Mutating a minibinder against a Paenibacillus response regulator

Target, a response regulator from Paenibacillus: MESKSMLYIGQDPINLQLVRYLLSKKFPHIKLIQVGSSDEAMSKLGEDSPALVLVDIQLPITEEYTIPDKLKQQADHESTPIWAVSGCVMEQDIIRAYRSGFDRYFTKPLHLLSFTHHLRRELDG

Starting binder: MDKEIYRRAIRLANMVLYGGNPLDLDEGIDFADFVMEEEGLTPEELLKKLKEYAFKYGIIKSLNKN

Predicted starting complex, target first:
Amino acid sequence: MESKSMLYIGQDPINLQLVRYLLSKKFPHIKLIQVGSSDEAMSKLGEDSPALVLVDIQLPITEEYTIPDKLKQQADHESTPIWAVSGCVMEQDIIRAYRSGFDRYFTKPLHLLSFTHHLRRELDG
Amino acid sequence: MDKEIYRRAIRLANMVLYGGNPLDLDEGIDFADFVMEEEGLTPEELLKKLKEYAFKYGIIKSLNKN
């Protein structure tokens, strides 16, 4: 029986544990794969097909904004949803994320109820 | 002492879970315990980490009062 996975790209320890906690309680069938960089993420995507990629964006001009294009260029991952999580709440940062190819943008601190709602729709339907 | 620190960590854990709007103290306990187990933290270490996160993202306004 194949299990679904979710790829988390980021190193924020509390935000990581929040996501791990949420999956353990509400989506126990989803395996979380954590990587610390874009390069590690691309390596994992060569080995695995996650149902969702979650990217912790750490500044307006960072390599994280290139991840959607890199993912979409791979045929096996062209339709994989990719979401941003960021401490940047400025409208320009949000617009830039969507123009870069992110499908959803969540500001930190994550609102657990809203985030769970979106995850359920994406992962379980 | 430990008891007070643990209670403060739970309160802050709940605020972190709900983006500054706590709804359920039981879930704050579960999250705090989860993080302590996964990271190997004491309640004091957990409180420090939660304060830093909460301050960084605007849940609290001072590291020294919560």
């Amino acid at each position: 029986m194949e299990s679904k996975s979710m790829l988390y790209i980021g190193q924020d320890p509390i935000n990581l544990q929040l996501v791990r906690y949420l999956l353990s309680k509400k989506f126990p069938h989803i395996k979380l794969i954590q990587v610390g960089s874009s390069d590690e993420a691309m390596s994992k995507l060569g080995e695995d097909s996650p149902a969702l990629v979650l990217v912790d964006i750490q500044l307006p001009i960072t390599e994280e904004y290139t991840i959607p294009d890199k993912l979409k260029q791979q045929a096996d991952h062209e339709s994989t949803p990719i979401w941003a999580v960021s401490g940047c709440v400025m409208e320009q940062d949000i617009i830039r994320a969507y123009r870069s190819g992110f499908d959803r943008y969540f500001t930190k601190p994550l609102h657990l109820l809203s985030f769970t709602h979106h995850l359920r729709r994406e992962l379980d339907g | 002492m430990d008891k007070e620190i643990y209670r403060r960590a739970i309160r802050l854990a709940n605020m972190v879970l709900y983006g500054g709007n706590p709804l359920d103290l039981d879930e704050g306990i579960d999250f705090a315990d989860f993080v302590m187990e996964e990271e190997g933290l004491t309640p004091e270490e957990l409180l420090k980490k939660l304060k830093e996160y909460a301050f960084k993202y605007g849940i609290i306004k001072s590291l020294n009062k919560n």

All structures and outcomes here are computed predictions, not laboratory measurements.

1. Q: Binder Phe31 rests against target Gln17, Leu18 and Tyr21, while binder Tyr53 touches target Asp12 and Ile14 and hydrogen-bonds to Asn15. What does F31M/Y53R do? A: The predicted effect is negative, so the starting design remains the current lead. No reliable binding geometry emerges, but two flexible side chains probably cover this helical surface less well than two rings.

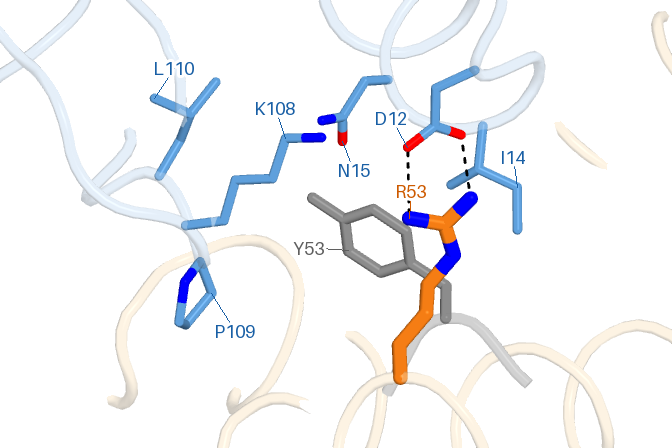
Y53R near target Asp12, Ile14 and Asn15, with the old side chain gray, the new one orange and target residues blue. These views use one predicted model apiece and draw its polar contacts as dashes; some don't hold up in repeat predictions, and the text doesn't count them.

2. Q: Binder Glu27 and Phe31 both lean on target Tyr21. How does E27K/F31M fare? A: It underperforms badly in silico, and the binder cannot be placed with confidence. Losing the ring and reversing a charge may both contribute.

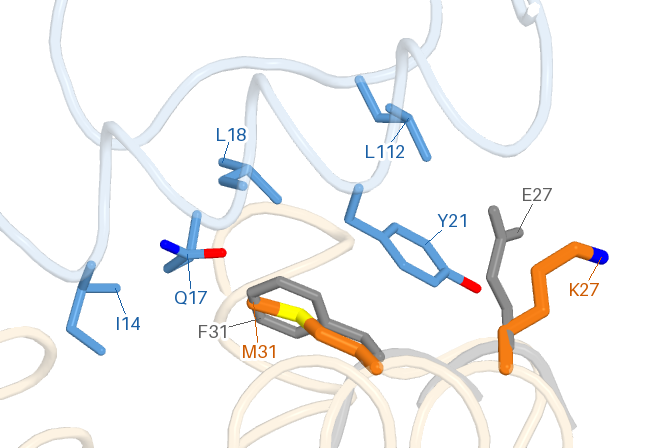
E27K/F31M with target Gln17, Leu18, Tyr21 and Leu112.

3. Q: Binder Leu17 touches target Tyr21 and shares a backbone hydrogen bond with target Leu112; binder Glu39 hydrogen-bonds to target Gln17. What follows from L17D/E39D? A: The pair is predicted to be harmful. The pose is uncertain, though Asp17 plausibly puts charge into a greasy contact, and Asp39 may fall short of its partner on the target.

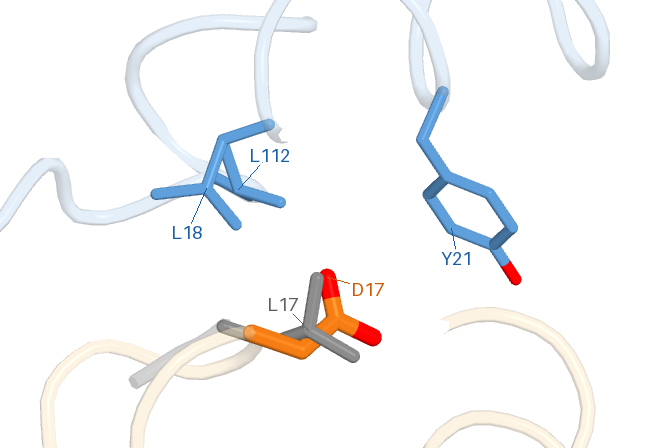
L17D beside target Leu18, Tyr21 and Leu112.

4. Q: Binder Asp30 contacts target Tyr21, and binder Tyr53 meets target Asp12, Ile14 and Asn15. What about D30Q/Y53S? A: This variant underperforms in silico, with no dependable pose to inspect. Serine keeps a hydroxyl but lacks tyrosine's reach and surface, a possible cause that cannot be separated from D30Q.

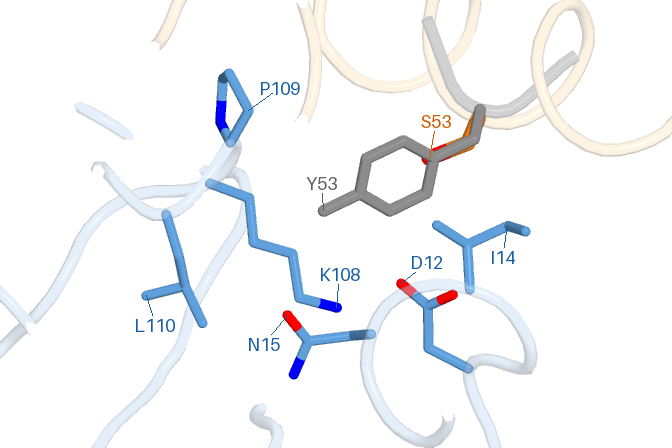
Y53S near target Asp12, Ile14 and Asn15.

5. Q: Binder Tyr18 lies against target Leu112 and Leu113, and binder Glu39 hydrogen-bonds to target Gln17. What does Y18F/E39M bring? A: The predicted effect is positive, and this becomes the current lead. Phe18 keeps both leucine contacts and adds a backbone hydrogen bond to target His111, while Met39 touches target Gln17 without the old bond. A less polar ring may suit the leucines, though either mutation could be responsible.

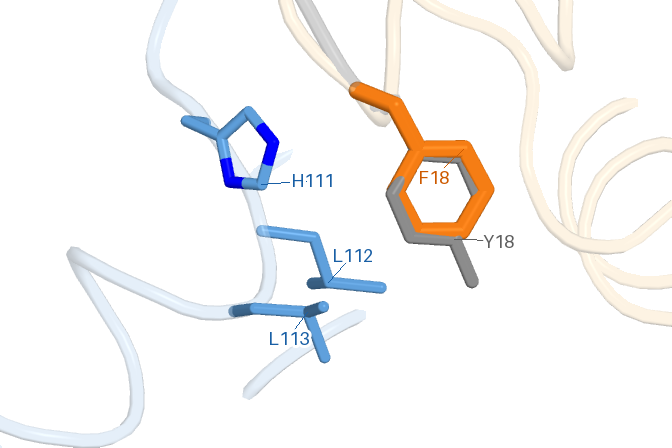
Y18F with target His111, Leu112 and Leu113.

6. Q: Binder Glu27 now hydrogen-bonds to target Tyr21, and binder Phe31 covers target Gln17, Leu18 and Tyr21. How does E27L/F31W compare? A: It is predicted to be very harmful. Leu27 meets target Leu112 instead, Trp31 trades target Gln17 for Ile14, and binder Leu17 loses its backbone bond to the target. The larger ring may push the helices out of register, and leucine cannot replace glutamate's hydrogen bond.

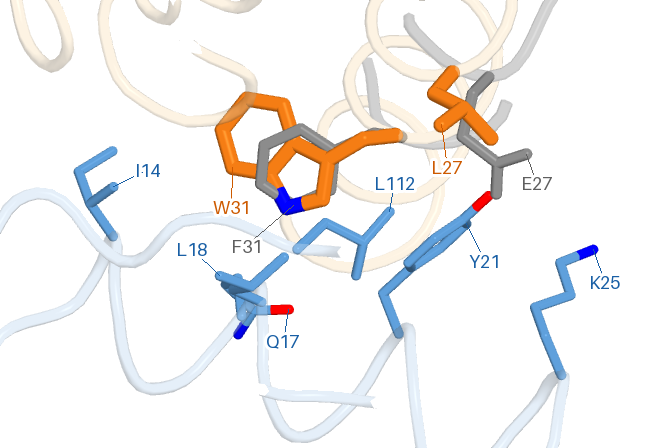
E27L/F31W among target Ile14, Leu18, Tyr21 and Leu112.

7. Q: Binder Phe18 engages target His111, Leu112 and Leu113, whereas binder Glu38 only grazes target Gln17 and Arg20. What comes of F18M/E38M? A: The predicted effect is negative. Met18 merely brushes target Leu112, and Met38 stays as peripheral as the glutamate. The lost ring contacts seem the likelier cause.

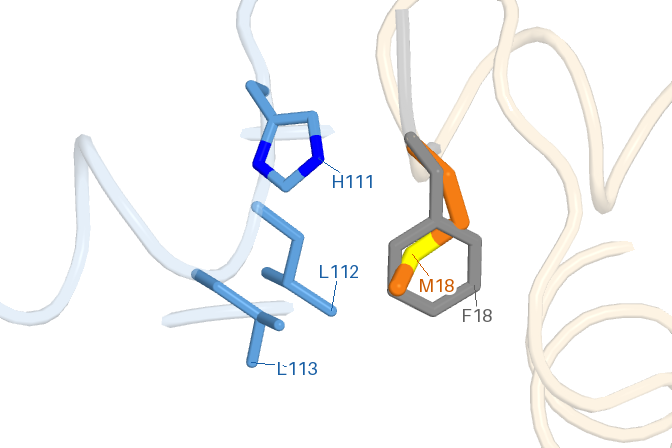
F18M beside target His111, Leu112 and Leu113.

8. Q: Neither Asn14, in the binder's first helix, nor Lys65, in its tail, steadily contacts the target. What does N14A/K65E do? A: It outperforms the current lead by a wide margin in silico and replaces it. Neither new residue makes a lasting contact, and binder Leu17 leaves target Tyr21, so the contacts do not explain the gain. Alanine may stabilize the helix, or the charge reversal may help at a distance.

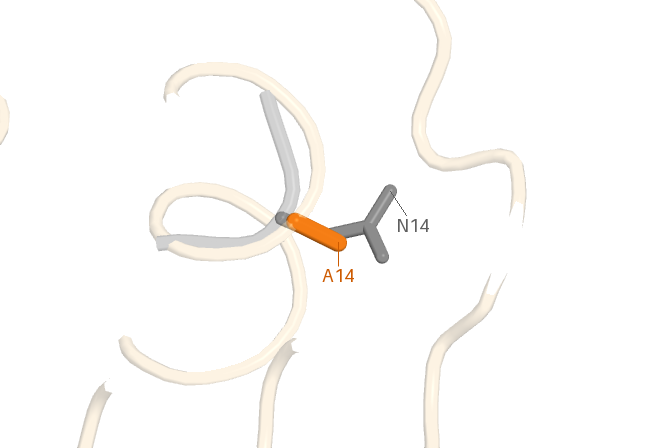
N14A, with no target residue near enough to draw.

9. Q: On the binder's second helix, Phe34 lies over target Arg20 and Tyr21, and Met39 touches target Gln17. What happens with F34I/M39V? A: The predicted effect is strongly negative. Val39 still reaches target Gln17, but Ile34 misses target Arg20, and binder Glu27 lets go of target Tyr21. Both replacements are smaller and beta-branched, which may cost coverage and helix stability.

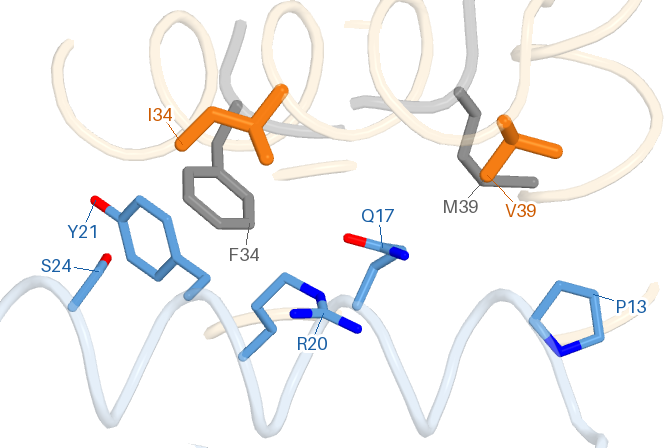
F34I/M39V with target Gln17, Arg20 and Tyr21.

10. Q: In the current lead, binder Glu27 hydrogen-bonds to target Tyr21 and forms a salt bridge with Lys25; binder Tyr53 contacts target Asp12, Ile14, Asn15 and Pro109. How does E27R/Y53A fare? A: It is predicted to be harmful. Arg27 sits near the like charge of target Lys26, and Ala53 retains only target Ile14. Repulsion and lost packing are both plausible causes.

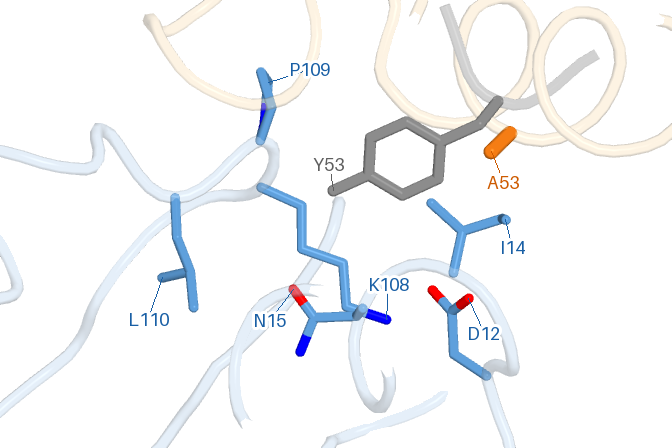
Y53A near target Asp12, Ile14, Asn15 and Pro109.

11. Q: Leu50 and Tyr53, on the binder's third helix, both touch target Ile14. What results from L50D/Y53A? A: The variant underperforms severely in silico and has no trustworthy pose. Removing the ring while placing a carboxylate beside the isoleucine probably dismantles a hydrophobic patch.

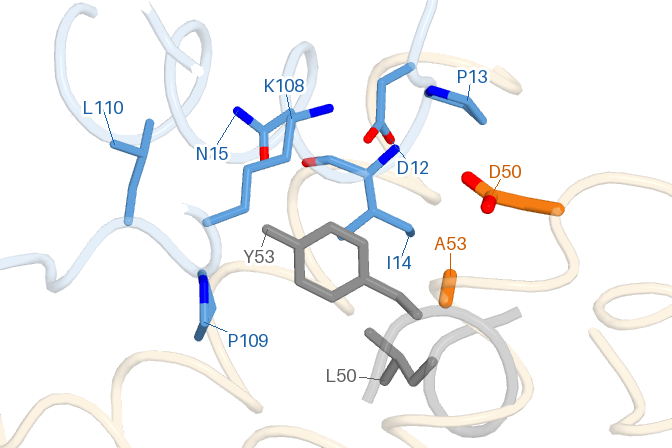
L50D/Y53A laid onto the current lead's pose, near target Ile14, Asn15 and Pro109.

12. Q: Binder Val35 touches target Gln17, while binder Leu47 has no steady partner on the target. What about V35L/L47E? A: Here the predicted effect is negative. Leu35 keeps its contact, but binder Phe31, Leu50 and Tyr53 lose target Gln17, Ile14 and Pro109, respectively. A new charge on the third helix might disturb the binder's own packing.

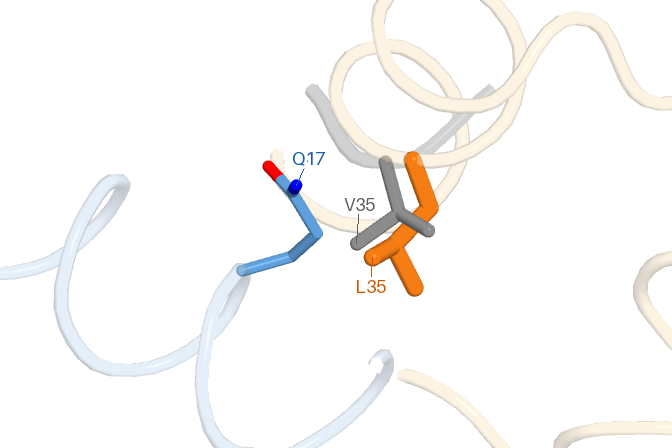
V35L beside target Gln17.

13. Q: Binder Phe18 sits on target Leu112 and Leu113, and binder Phe34 on target Arg20 and Tyr21. How does F18Y/F34L compare? A: The pair is predicted to be highly harmful. Tyr18 loses target Leu113, Leu34 swaps target Arg20 for Gln17, and binder Glu27 parts from target Tyr21. Since leucine favors helices, the resemblance to trial 9 suggests that the ring at position 34 itself matters.

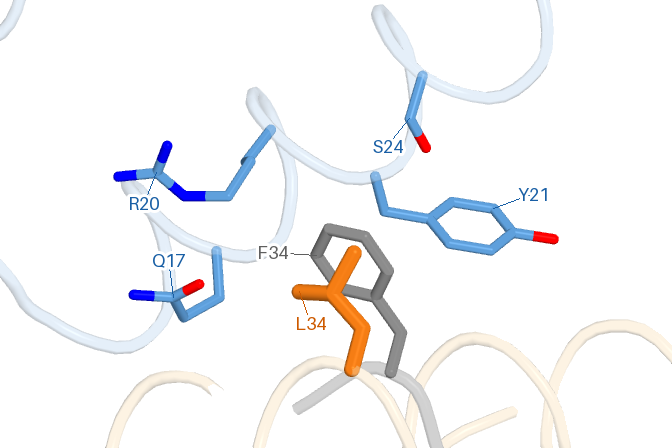
F34L with target Gln17, Arg20 and Tyr21.

14. Q: Binder Asp30 touches target Tyr21 and pairs with the charge of Lys25; binder Met39 meets target Gln17. What does D30W/M39L do? A: It underperforms in silico. Both new residues keep those neighbors, but the salt bridge disappears, as does the bond from binder Phe18 to target His111. Bulk may be a poor substitute for an acid beside lysine.

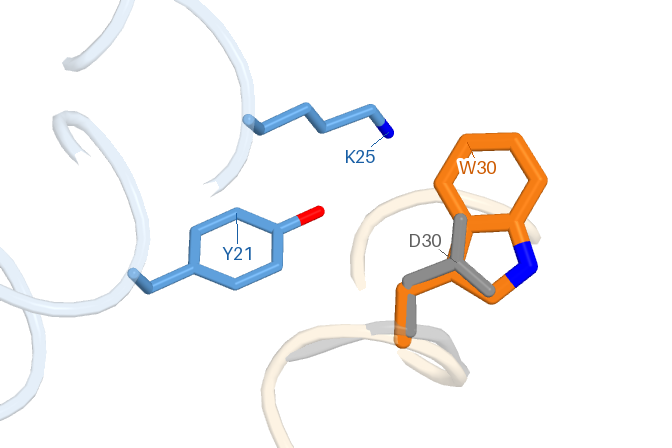
D30W beside target Tyr21 and Lys25.

15. Q: Binder Tyr6 makes no lasting target contact, while binder Phe18 meets target His111, Leu112 and Leu113. What follows from Y6R/F18Y? A: The mutations are predicted to be harmful. Arg6 stays off the interface, and Tyr18 holds only target Leu113. With trials 5 and 13, this suggests the hydroxyl is unwelcome here, although no trial isolates it.

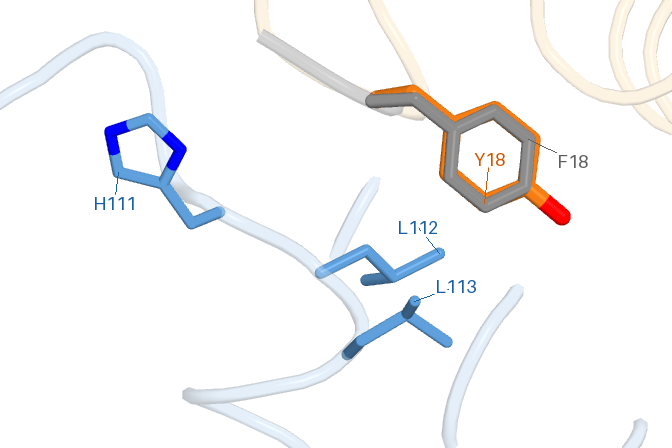
F18Y with target His111, Leu112 and Leu113.

16. Q: Gly19, in a binder loop, skims target His111, and binder Val35 touches target Gln17. How does G19P/V35L fare? A: It is predicted to be harmless, about level with the current lead, which stays. Pro19 reaches target Pro109 and Leu35 keeps target Gln17, but the backbone bonds to target His111 and Leu112 vanish. Gains may offset losses, and the apparent tolerance of V35L points toward L47E in trial 12.

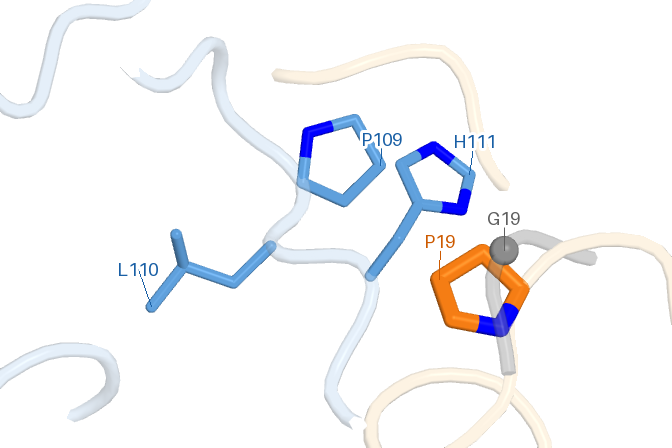
G19P near target Pro109, Leu110 and His111.

The best design comes from trial 8, carries N14A/Y18F/E39M/K65E and far outperforms the start in silico: MDKEIYRRAIRLAAMVLFGGNPLDLDEGIDFADFVMEEMGLTPEELLKKLKEYAFKYGIIKSLNEN

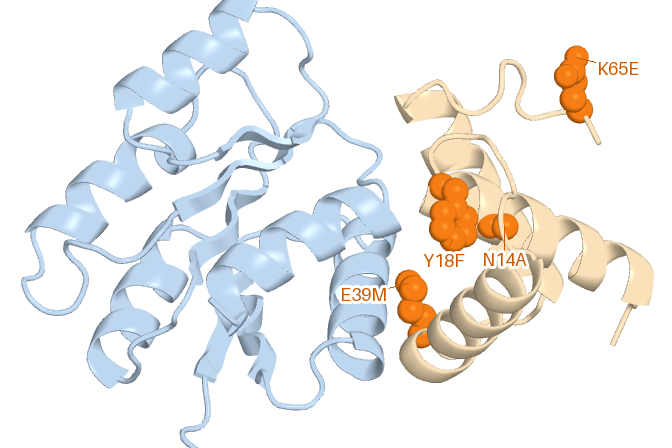
The final complex, with the target pale blue, the binder pale orange and the N14A/Y18F/E39M/K65E side chains as orange spheres.

Because mutations come in pairs, preferences at single positions are inferences. The predictions favor an aromatic framework on the binder: Phe31 and Phe34 around target Tyr21, Phe18 against target Leu112 and Leu113, and Tyr53 over target Ile14 with a hydrogen bond to Asn15. They also favor acids at binder positions 27 and 30, facing target Lys25, and nonpolar side chains at 17, 39 and 50, facing target Leu18, Gln17 and Ile14, respectively. Binder Tyr57 and Ile59 cover target Lys108 and Pro109 but are never varied. Away from the contacts, binder Ala14 and Glu65 are favored together.

On the binder, the predictions argue against removing those four rings or enlarging Phe31, and against positive charge at 27, bulk in place of the acid at 30, and acids in place of the leucines at 17, 47 and 50.